User: The target is a DUF3047 domain-containing protein from Hyphomicrobiales: MKPMMNRITIRLAVLMIAIGVNSAGAQSVGSTYTSTAPKDCRQVGKPSELDGSTTRACPGKAGLTVLIAEDDLREIVSVGRNRRQAAEEPAAKVWFGPFNSSETTIEWRSIGAKPFAIIQRWHIADNDDPDKQGRPNTRAMLVVTRLPPGPVCHVAYVDAMANPDANELARKAADDAARGFVCGKDEVKIIGARGRAVELATMR

The starting binder is a nanobody: QLQLVESGGGLVQAGGSLRLSCTASGSAIRRGWFRQGPGKEREFVAVISGRGSNTYYVDSVKGRFTISRDNAKNTLYLQMNSLKSEDTAVYYCAAFYSPNPDSMYWGKGTRVTVSS

Co-folded model of the target and the binder:
Amino acid sequence: MKPMMNRITIRLAVLMIAIGVNSAGAQSVGSTYTSTAPKDCRQVGKPSELDGSTTRACPGKAGLTVLIAEDDLREIVSVGRNRRQAAEEPAAKVWFGPFNSSETTIEWRSIGAKPFAIIQRWHIADNDDPDKQGRPNTRAMLVVTRLPPGPVCHVAYVDAMANPDANELARKAADDAARGFVCGKDEVKIIGARGRAVELATMR
Amino acid sequence: QLQLVESGGGLVQAGGSLRLSCTASGSAIRRGWFRQGPGKEREFVAVISGRGSNTYYVDSVKGRFTISRDNAKNTLYLQMNSLKSEDTAVYYCAAFYSPNPDSMYWGKGTRVTVSS
């Protein structure tokens, strides 16, 4: 049985601030989730000797499409109104140097039915740390990606192993920074303790 | 419903060669080979990217084994040269979309026996 630690008394100052309440500004941010598992997605492209089918398009929130492509044992994840637009976004052009994979669950940060960012866990290979089967162990990080309106690009990285509260850090980064982030101008933010996953993913 | 079927195993003398094949019933992104020797745990052998542009091998097979794929035929290959008795195992084809072990798809295996 886990104790409920959060019994913080509601302060009078909170009630005093509420005197000028504006109901239009009270809409909260929340999360919903979608799948990028292959069974929940459509294969994109044709098999060929030159251009094997390595891309899938997955349903997202609010009619958006999540595009996942793999090359050289590395993935990209992008979002757009359709697969073609997703492929043109800045997020589709970011390749982490180490071998990697994205997890098959995407967290969507939204105000009402309007999503403004996604959060996804990535596994980054650490070639200096093989497992018992001889494969590199992986290090986990969360990637925060902004959504339309405007370009779709990475906003923040949170090392999931160096930060016990990584999910909350990623949500705060999404909520605070994603909508105002200027793709191609602002630098991706490293949130919290840097950790091995972020170190590996940002080398070079 | 991805299904993987291996073939090409058999008995071969040390120093010899075999070519394993694995046909998939659907598209797969990352594909690889694992093997399980007598009394041993299943171990990684090789992996290839979706386009076949990049590969990675366990050290014990580097220079002797070559993984390749023919995406038009949905077929994965393992060319095994300079075989040693230590290569005796059941060889499993794998397909995976994530490093999560629960996301891996396996064939039923094909037996390779390397005799001295």

What is the site like?

Advisor: It spans strands and loops of the target. Acidic Glu70, Asp72 and Glu75 lie around Leu73, while Phe99, Ala125 and Pro136 offer more nonpolar surface. The starting nanobody has no reliable placement on it. All structures and binding effects here are calculated, and only experiments could confirm them. Numbering runs sequentially along each chain, without an antibody scheme.

User: The first round makes two swaps in the binder, Ile29→Asn in CDR1 and Arg51→Ser in CDR2. What happens?

Advisor: Computed binding goes up sharply, and this becomes the working design. The nanobody now has a defined pose, with Asn29 against target Glu70 and Ser51 hydrogen bonding to target Asp71. Compact polar side chains plausibly suit this acidic stretch, though neither swap can be credited separately.

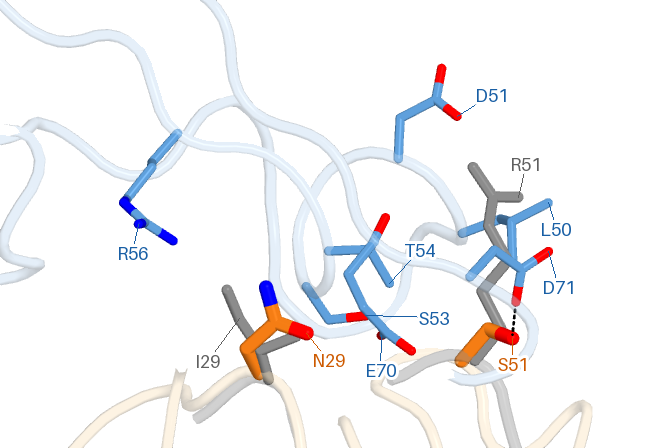
Ile29→Asn and Arg51→Ser near target Glu70 and Asp71, with old side chains gray, new ones orange and target residues blue. Each close-up shows one of several predicted models, with close polar atoms joined by dashes; only those that persist from model to model count as bonds in the text.

User: What about Pro99→Trp, in CDR3?

Advisor: It is predicted to boost binding and is carried forward. Proline rested against target His123. Tryptophan lies against target Phe99, Asn100 and Thr138, and its backbone hydrogen bonds to target Ser101 and Arg135. The broad ring and freer backbone probably outweigh the loss of a salt bridge between binder Arg30 and target Glu70.

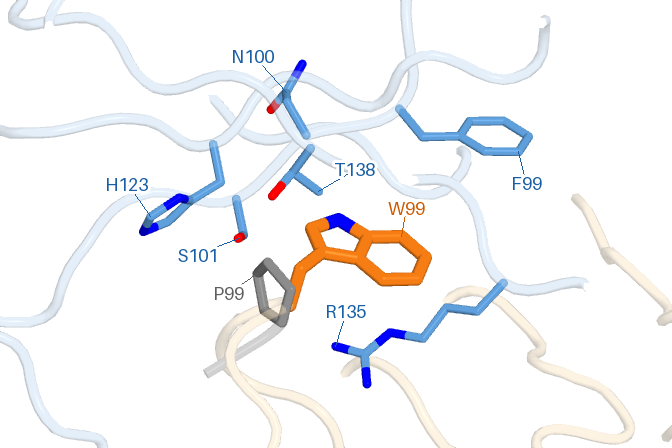
Pro99→Trp beside target Phe99, Asn100, His123 and Thr138.

User: How do Gly50→Arg and Asn54→Ser fare together in CDR2?

Advisor: The variant is expected to be a weaker binder, so it is dropped. Arg50 keeps glycine's backbone bond to target Glu70 and reaches target Gly52, Ser53 and Thr54, hydrogen bonding to the last. Ser54 bonds to target Asp72, which asparagine simply leaned on. These added contacts do not explain the decline.

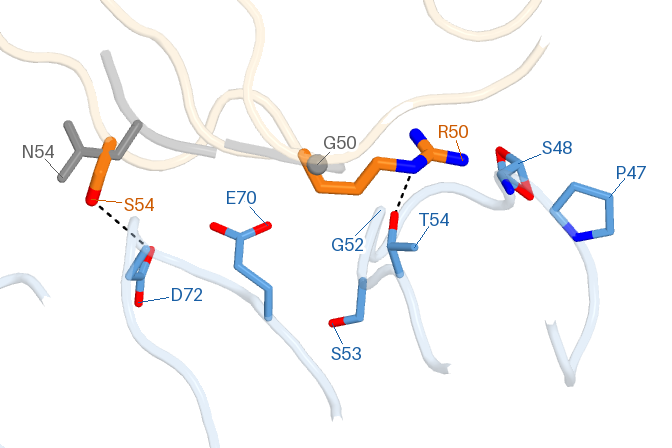
Gly50→Arg and Asn54→Ser with target Thr54, Glu70 and Asp72.

User: And Gly50→Arg alone?

Advisor: Computed binding goes down steeply. The backbone bond to target Glu70 persists and arginine presses against target Thr54 and Glu70, but contacts rearrange elsewhere, with binder Glu43 leaving target Gln133. Position 50 may need glycine's small size or flexibility, and Ser54 apparently softened the damage in the previous round.

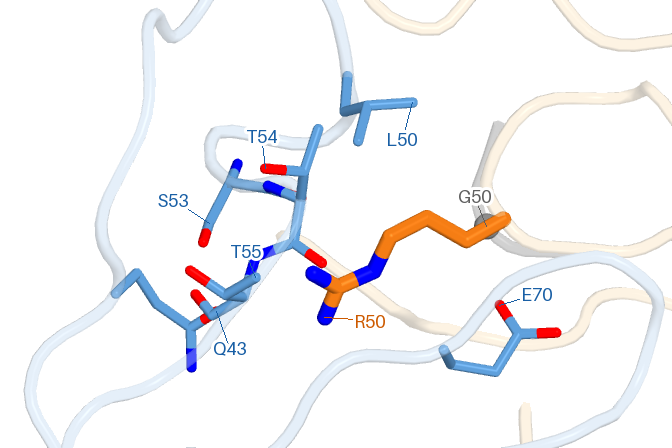
Gly50→Arg near target Ser53, Thr54 and Glu70.

User: What comes of one swap in each CDR: Ser27→Arg, Ser49→Asp and Ser98→Gly?

Advisor: The set is predicted to be very damaging, leaving no dependable pose. Ser49 sat against target Asp72 and Leu73, while the other two serines only grazed the target. An aspartate beside target Asp72 could be repelled, but this round cannot separate the three effects.

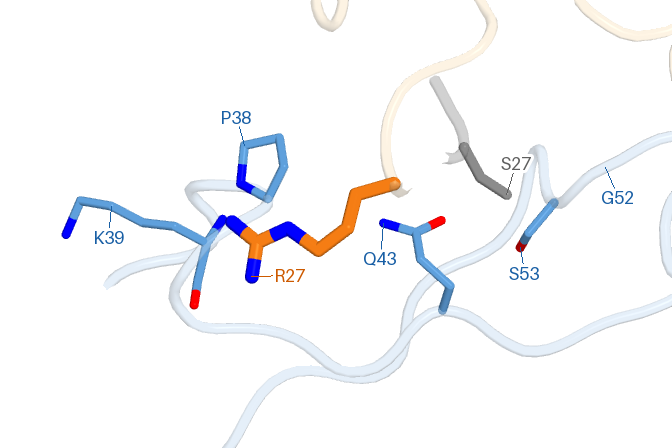
Ser27→Arg, with the variant laid onto the earlier pose, near target Gly52 and Ser53.

User: What does Ser53→Arg do in the binder's CDR2?

Advisor: It is predicted to diminish binding greatly. Serine hydrogen bonded to target Asp71 and the backbone of target Asp72, and arginine trades both bonds for a salt bridge to that same Asp71. Complementary charge seems a poor substitute here for a short, well-placed hydroxyl.

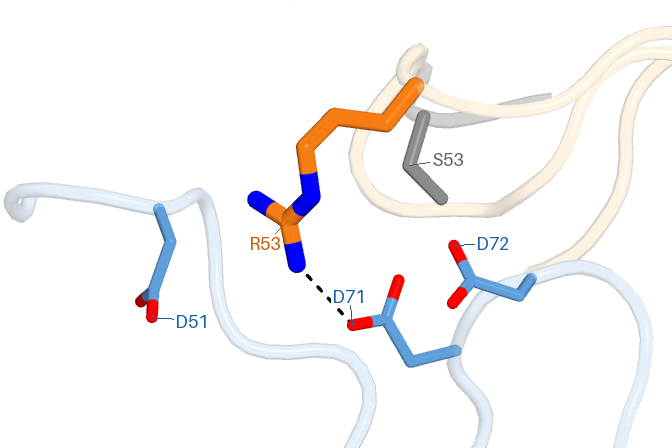
Ser53→Arg beside target Asp51, Asp71 and Asp72.

User: And Ser49→Gly, in the same loop?

Advisor: This is expected to be a much weaker binder. Serine's packing against target Asp72 and Leu73 gives way to faint contact with target Glu70 and Leu73. Binder Ser51 and Asn54 gain bonds to target Asp72, but binder Ser53 loses its hydrogen bonds, suggesting that the loop settles less favorably.

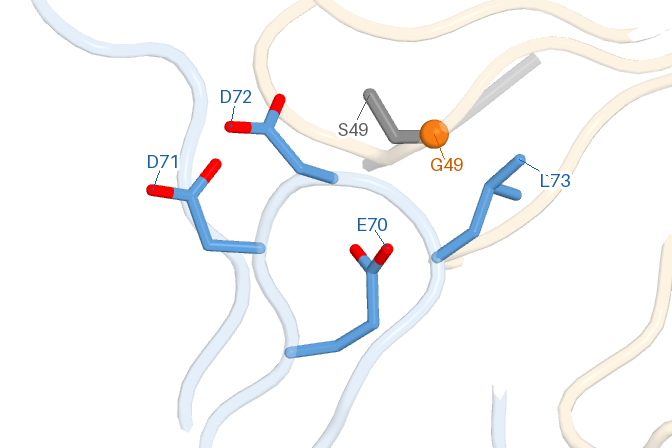
Ser49→Gly with target Glu70, Asp72 and Leu73.

User: How about Ser27→Met and Arg30→Asn in CDR1, plus Ser98→Thr in CDR3?

Advisor: Computed binding falls a long way, and the placement becomes uncertain. Arg30 lay along target Glu70 and Leu73, formed a salt bridge with target Glu75 and bonded to the backbone of target Asn100. Both serines were marginal, so losing arginine is a plausible cause, though an unproven one.

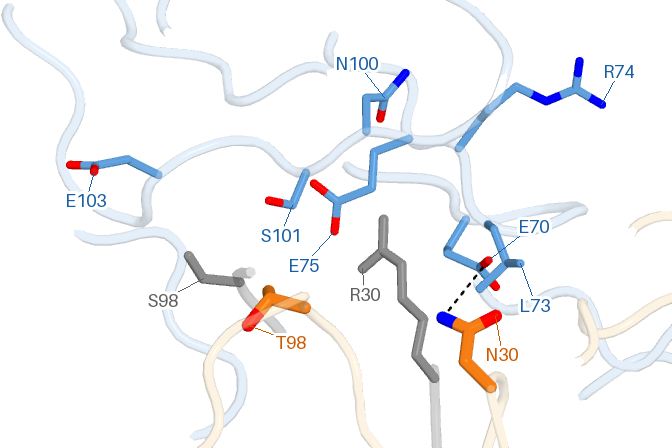
Arg30→Asn and Ser98→Thr near target Glu70, Glu75 and Asn100.

User: What follows from Arg30→Ala, Ser49→Gly and Trp99→Tyr?

Advisor: Together they are predicted to be advantageous, and all three enter the working design. The pose shifts, with Ala30 making no lasting contact and Gly49 only brushing target Asp72 and Leu73. Tyr99 keeps tryptophan's packing partners and adds target Ala125, Arg135 and Pro136. It also pairs backbone to backbone with target Asn100 and hydrogen bonds to the backbone of target Pro136.

Elsewhere, binder Arg31 meets target Leu73, binder Val47 moves from there to target Phe99, and binder Asn29 leaves target Glu70. No single swap gets the credit. Gly49 hurt on its own, so its effect probably depends on its companions and the pose.

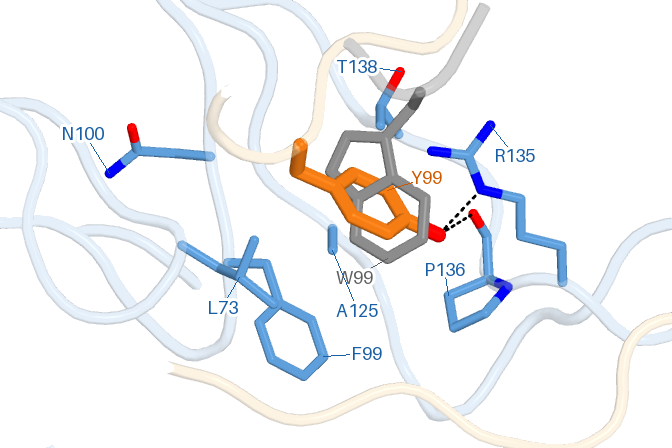
Trp99→Tyr, with the old binder laid onto the new pose, among target Phe99, Asn100, Ala125 and Pro136.

User: From there, what about Ser51→Gly in CDR2 with Tyr97→Arg and Tyr99→Asn in CDR3?

Advisor: A far weaker binder is expected, with no trustworthy pose. Ser51 hydrogen bonded to target Asp72, Tyr97 did so to target Arg56 and Glu75, and Tyr99 covered the patch around target Phe99. Replacing all three likely removes too much support at once.

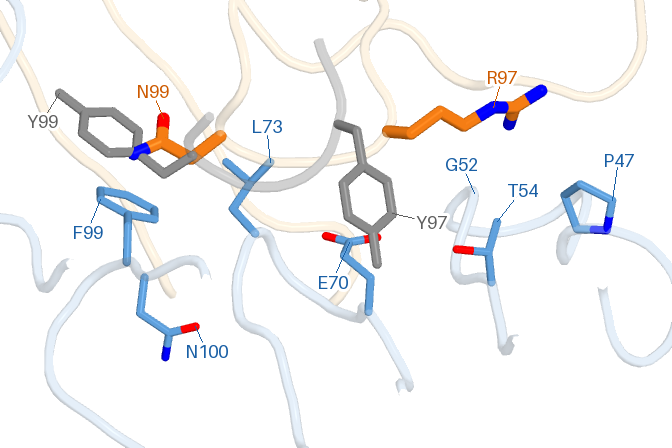
Tyr97→Arg and Tyr99→Asn with target Glu70, Leu73 and Phe99.

User: What if the only swap is Tyr99→His?

Advisor: Computed binding drops heavily. Of tyrosine's partners, histidine retains only target Phe99, and the hydrogen bonds disappear. Binder Tyr97 also loses hold of target Glu70 and Glu75. The smaller, more polar ring seems unable to fill the patch and steady the loop.

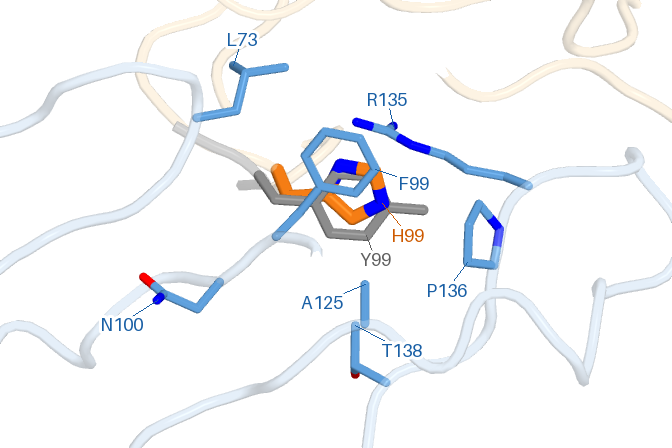
Tyr99→His beside target Phe99, Asn100 and Pro136.

User: And Arg31→Met in CDR1, with Gly50→Arg and Thr55→Pro in CDR2?

Advisor: These are predicted to diminish binding severely, and no clear pose emerges. Arg31 rested on target Leu73, the Gly50 backbone bonded to target Asp72, and Thr55 skimmed target Phe99. Arg50 is suspect given the earlier rounds, although proline could also distort the backbone.

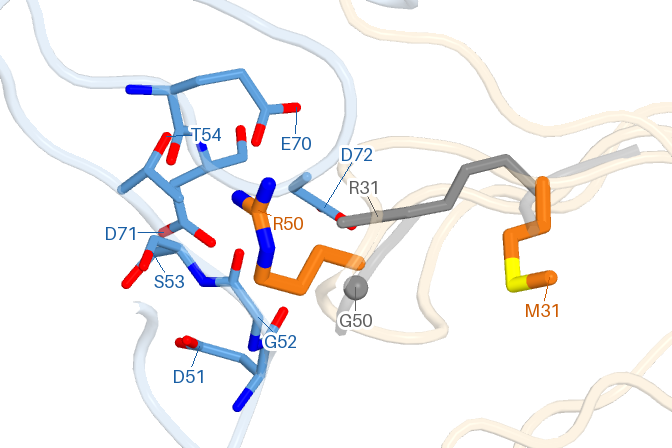
Arg31→Met and Gly50→Arg, with the variant superimposed on the earlier pose, near target Glu70, Asp71 and Asp72.

User: How does Thr55→Glu with Tyr99→Phe turn out?

Advisor: Computed binding goes down. Position 55 remains at the fringe of target Phe99. Phenylalanine preserves tyrosine's packing and backbone bonds but lacks the hydroxyl that bonded to the backbone of target Pro136. That bond may account for the difference, though the added negative charge could contribute.

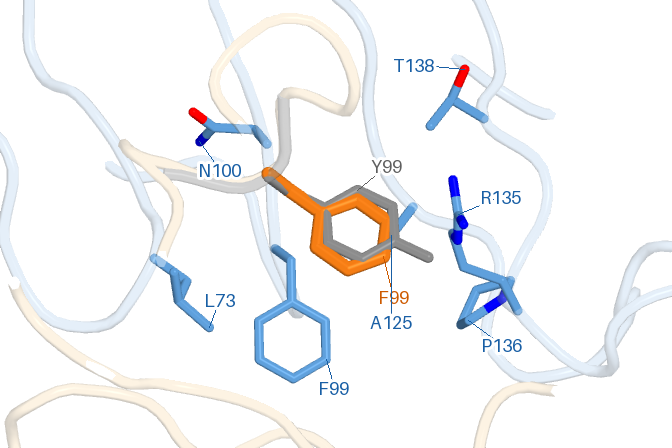
Tyr99→Phe among target Phe99, Ala125, Pro136 and Thr138.

User: What about Asn29→Ser in CDR1 and Ser98→Tyr in CDR3?

Advisor: The pair is predicted to be highly damaging. Position 29 goes from slight contact with target Gly52 to nothing steady. Ser98 fitted against target Glu75 and bonded to the backbone of target Asn100, whereas tyrosine meets target Phe99 and Ser101. Binder Phe96 loses target Leu73 and binder Tyr97 loses target Glu75, so bulk at 98 probably displaces the loop.

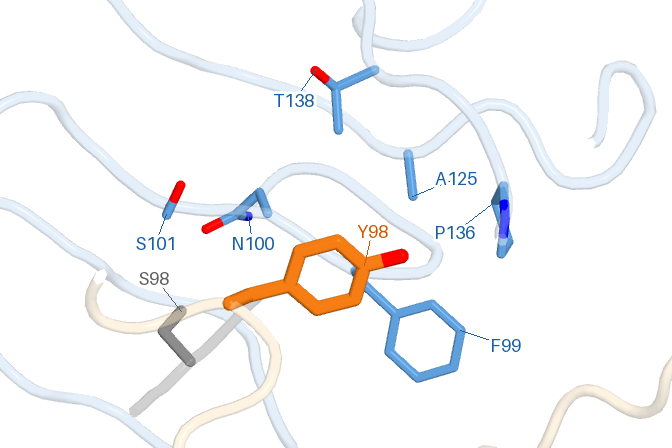
Ser98→Tyr, with the old binder laid onto the new pose, near target Phe99, Asn100 and Ser101.

User: And Tyr99→Trp with Pro101→Leu, both in CDR3?

Advisor: They are predicted to be tolerated, with binding about level, so the working design stays as it is. Tryptophan keeps much of the packing and the backbone pairing with target Asn100 but loses the bonds to target Ser101 and Pro136. Leucine settles against target Arg135, which proline hardly reached, and may compensate.

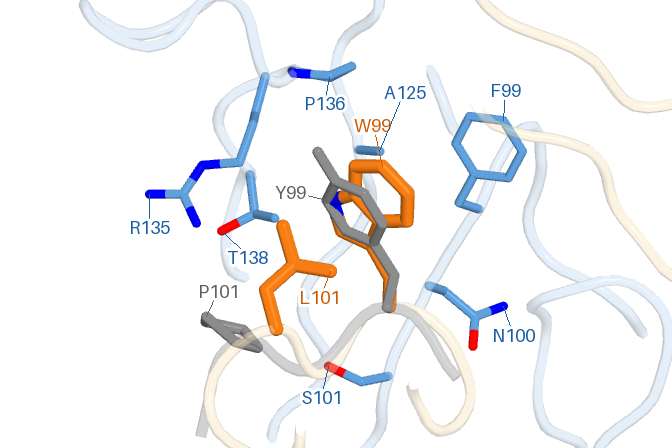
Tyr99→Trp and Pro101→Leu with target Phe99, Arg135 and Pro136.

User: What happens with Ile48→Trp, at the start of CDR2, and Tyr99→Asp?

Advisor: Computed binding plunges, and the nanobody cannot be placed with confidence. Ile48 had only glancing contact with target Leu73, whereas Tyr99 was extensively engaged. A short, charged aspartate likely suits the surface around target Phe99 poorly, and the bulk at 48 may add strain.

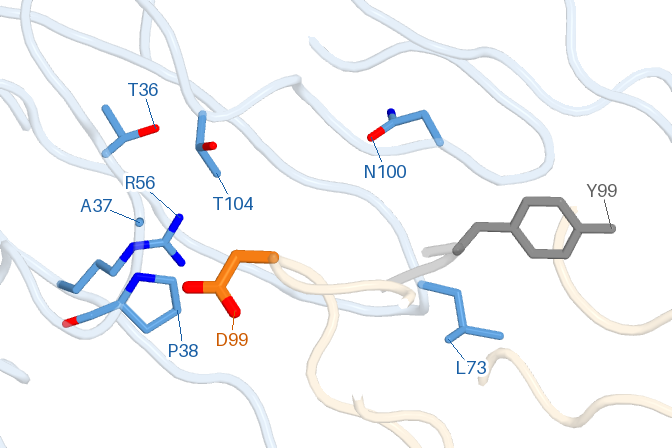
Tyr99→Asp, with the variant laid onto the earlier pose, shown with target Arg56, Leu73 and Asn100.

User: And Tyr99→Asp paired with Met104→Trp, further along CDR3?

Advisor: This too is expected to be a much weaker binder, without a settled pose. Met104 only brushed target Arg135. Since both aspartate variants give up tyrosine's packing and hydroxyl bond, that shared swap is the likelier cause, though it is never tested alone.

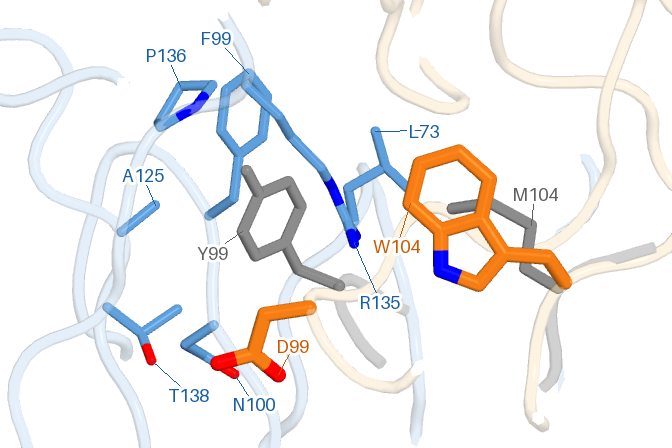
Tyr99→Asp and Met104→Trp, with the variant overlaid on the earlier pose, near target Phe99, Arg135 and Pro136.

User: Which design comes out best overall?

Advisor: The working design from the ninth round, which carries Ile29→Asn, Arg30→Ala, Ser49→Gly, Arg51→Ser and Pro99→Tyr relative to the start. It has a confidently modelled interface and is predicted to bind far better than the starting nanobody.

Its sequence is: QLQLVESGGGLVQAGGSLRLSCTASGSANARGWFRQGPGKEREFVAVIGGSGSNTYYVDSVKGRFTISRDNAKNTLYLQMNSLKSEDTAVYYCAAFYSYNPDSMYWGKGTRVTVSS

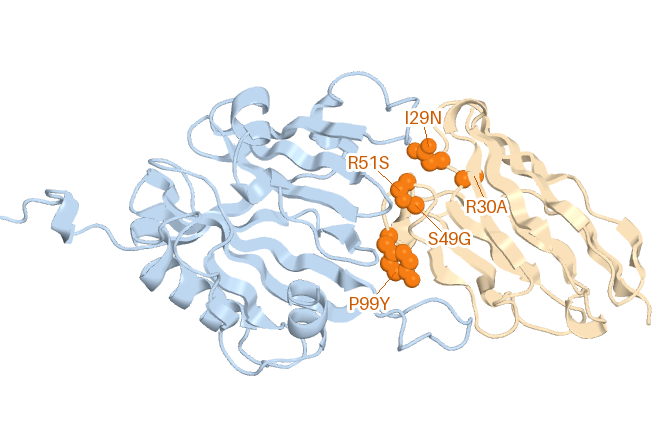
The whole final complex, with the target pale blue, the binder pale orange and side chains that differ from the start as orange spheres.

User: So what does this target want from a binder?

Advisor: The predictions favor a large aromatic at binder position 99, covering target Phe99, Ala125 and Pro136 while its backbone pairs with target Asn100. Tyrosine adds a hydrogen bond, and tryptophan does about as well alongside Leu101. Next to it, they favor a small Ser98 and a Tyr97 that bonds to target Arg56 and Glu75.

In CDR2 they favor compact residues, with Gly50, Ser51 and Asn54 hydrogen bonding to target Asp72. Around these anchors, binder Arg31 and Phe96 cover target Leu73, binder Val47 and Tyr56 meet target Phe99, and the backbone of binder Phe44 pairs with target Gln133.

They disfavor arginine at binder position 50 or 53, despite the acidic surface, and histidine at 99. On evidence from combined swaps, asparagine or aspartate at 99 and bulk at 98 also look unfavorable. Ala30 and Gly49 are supported only as a set with Tyr99, so they are best judged together.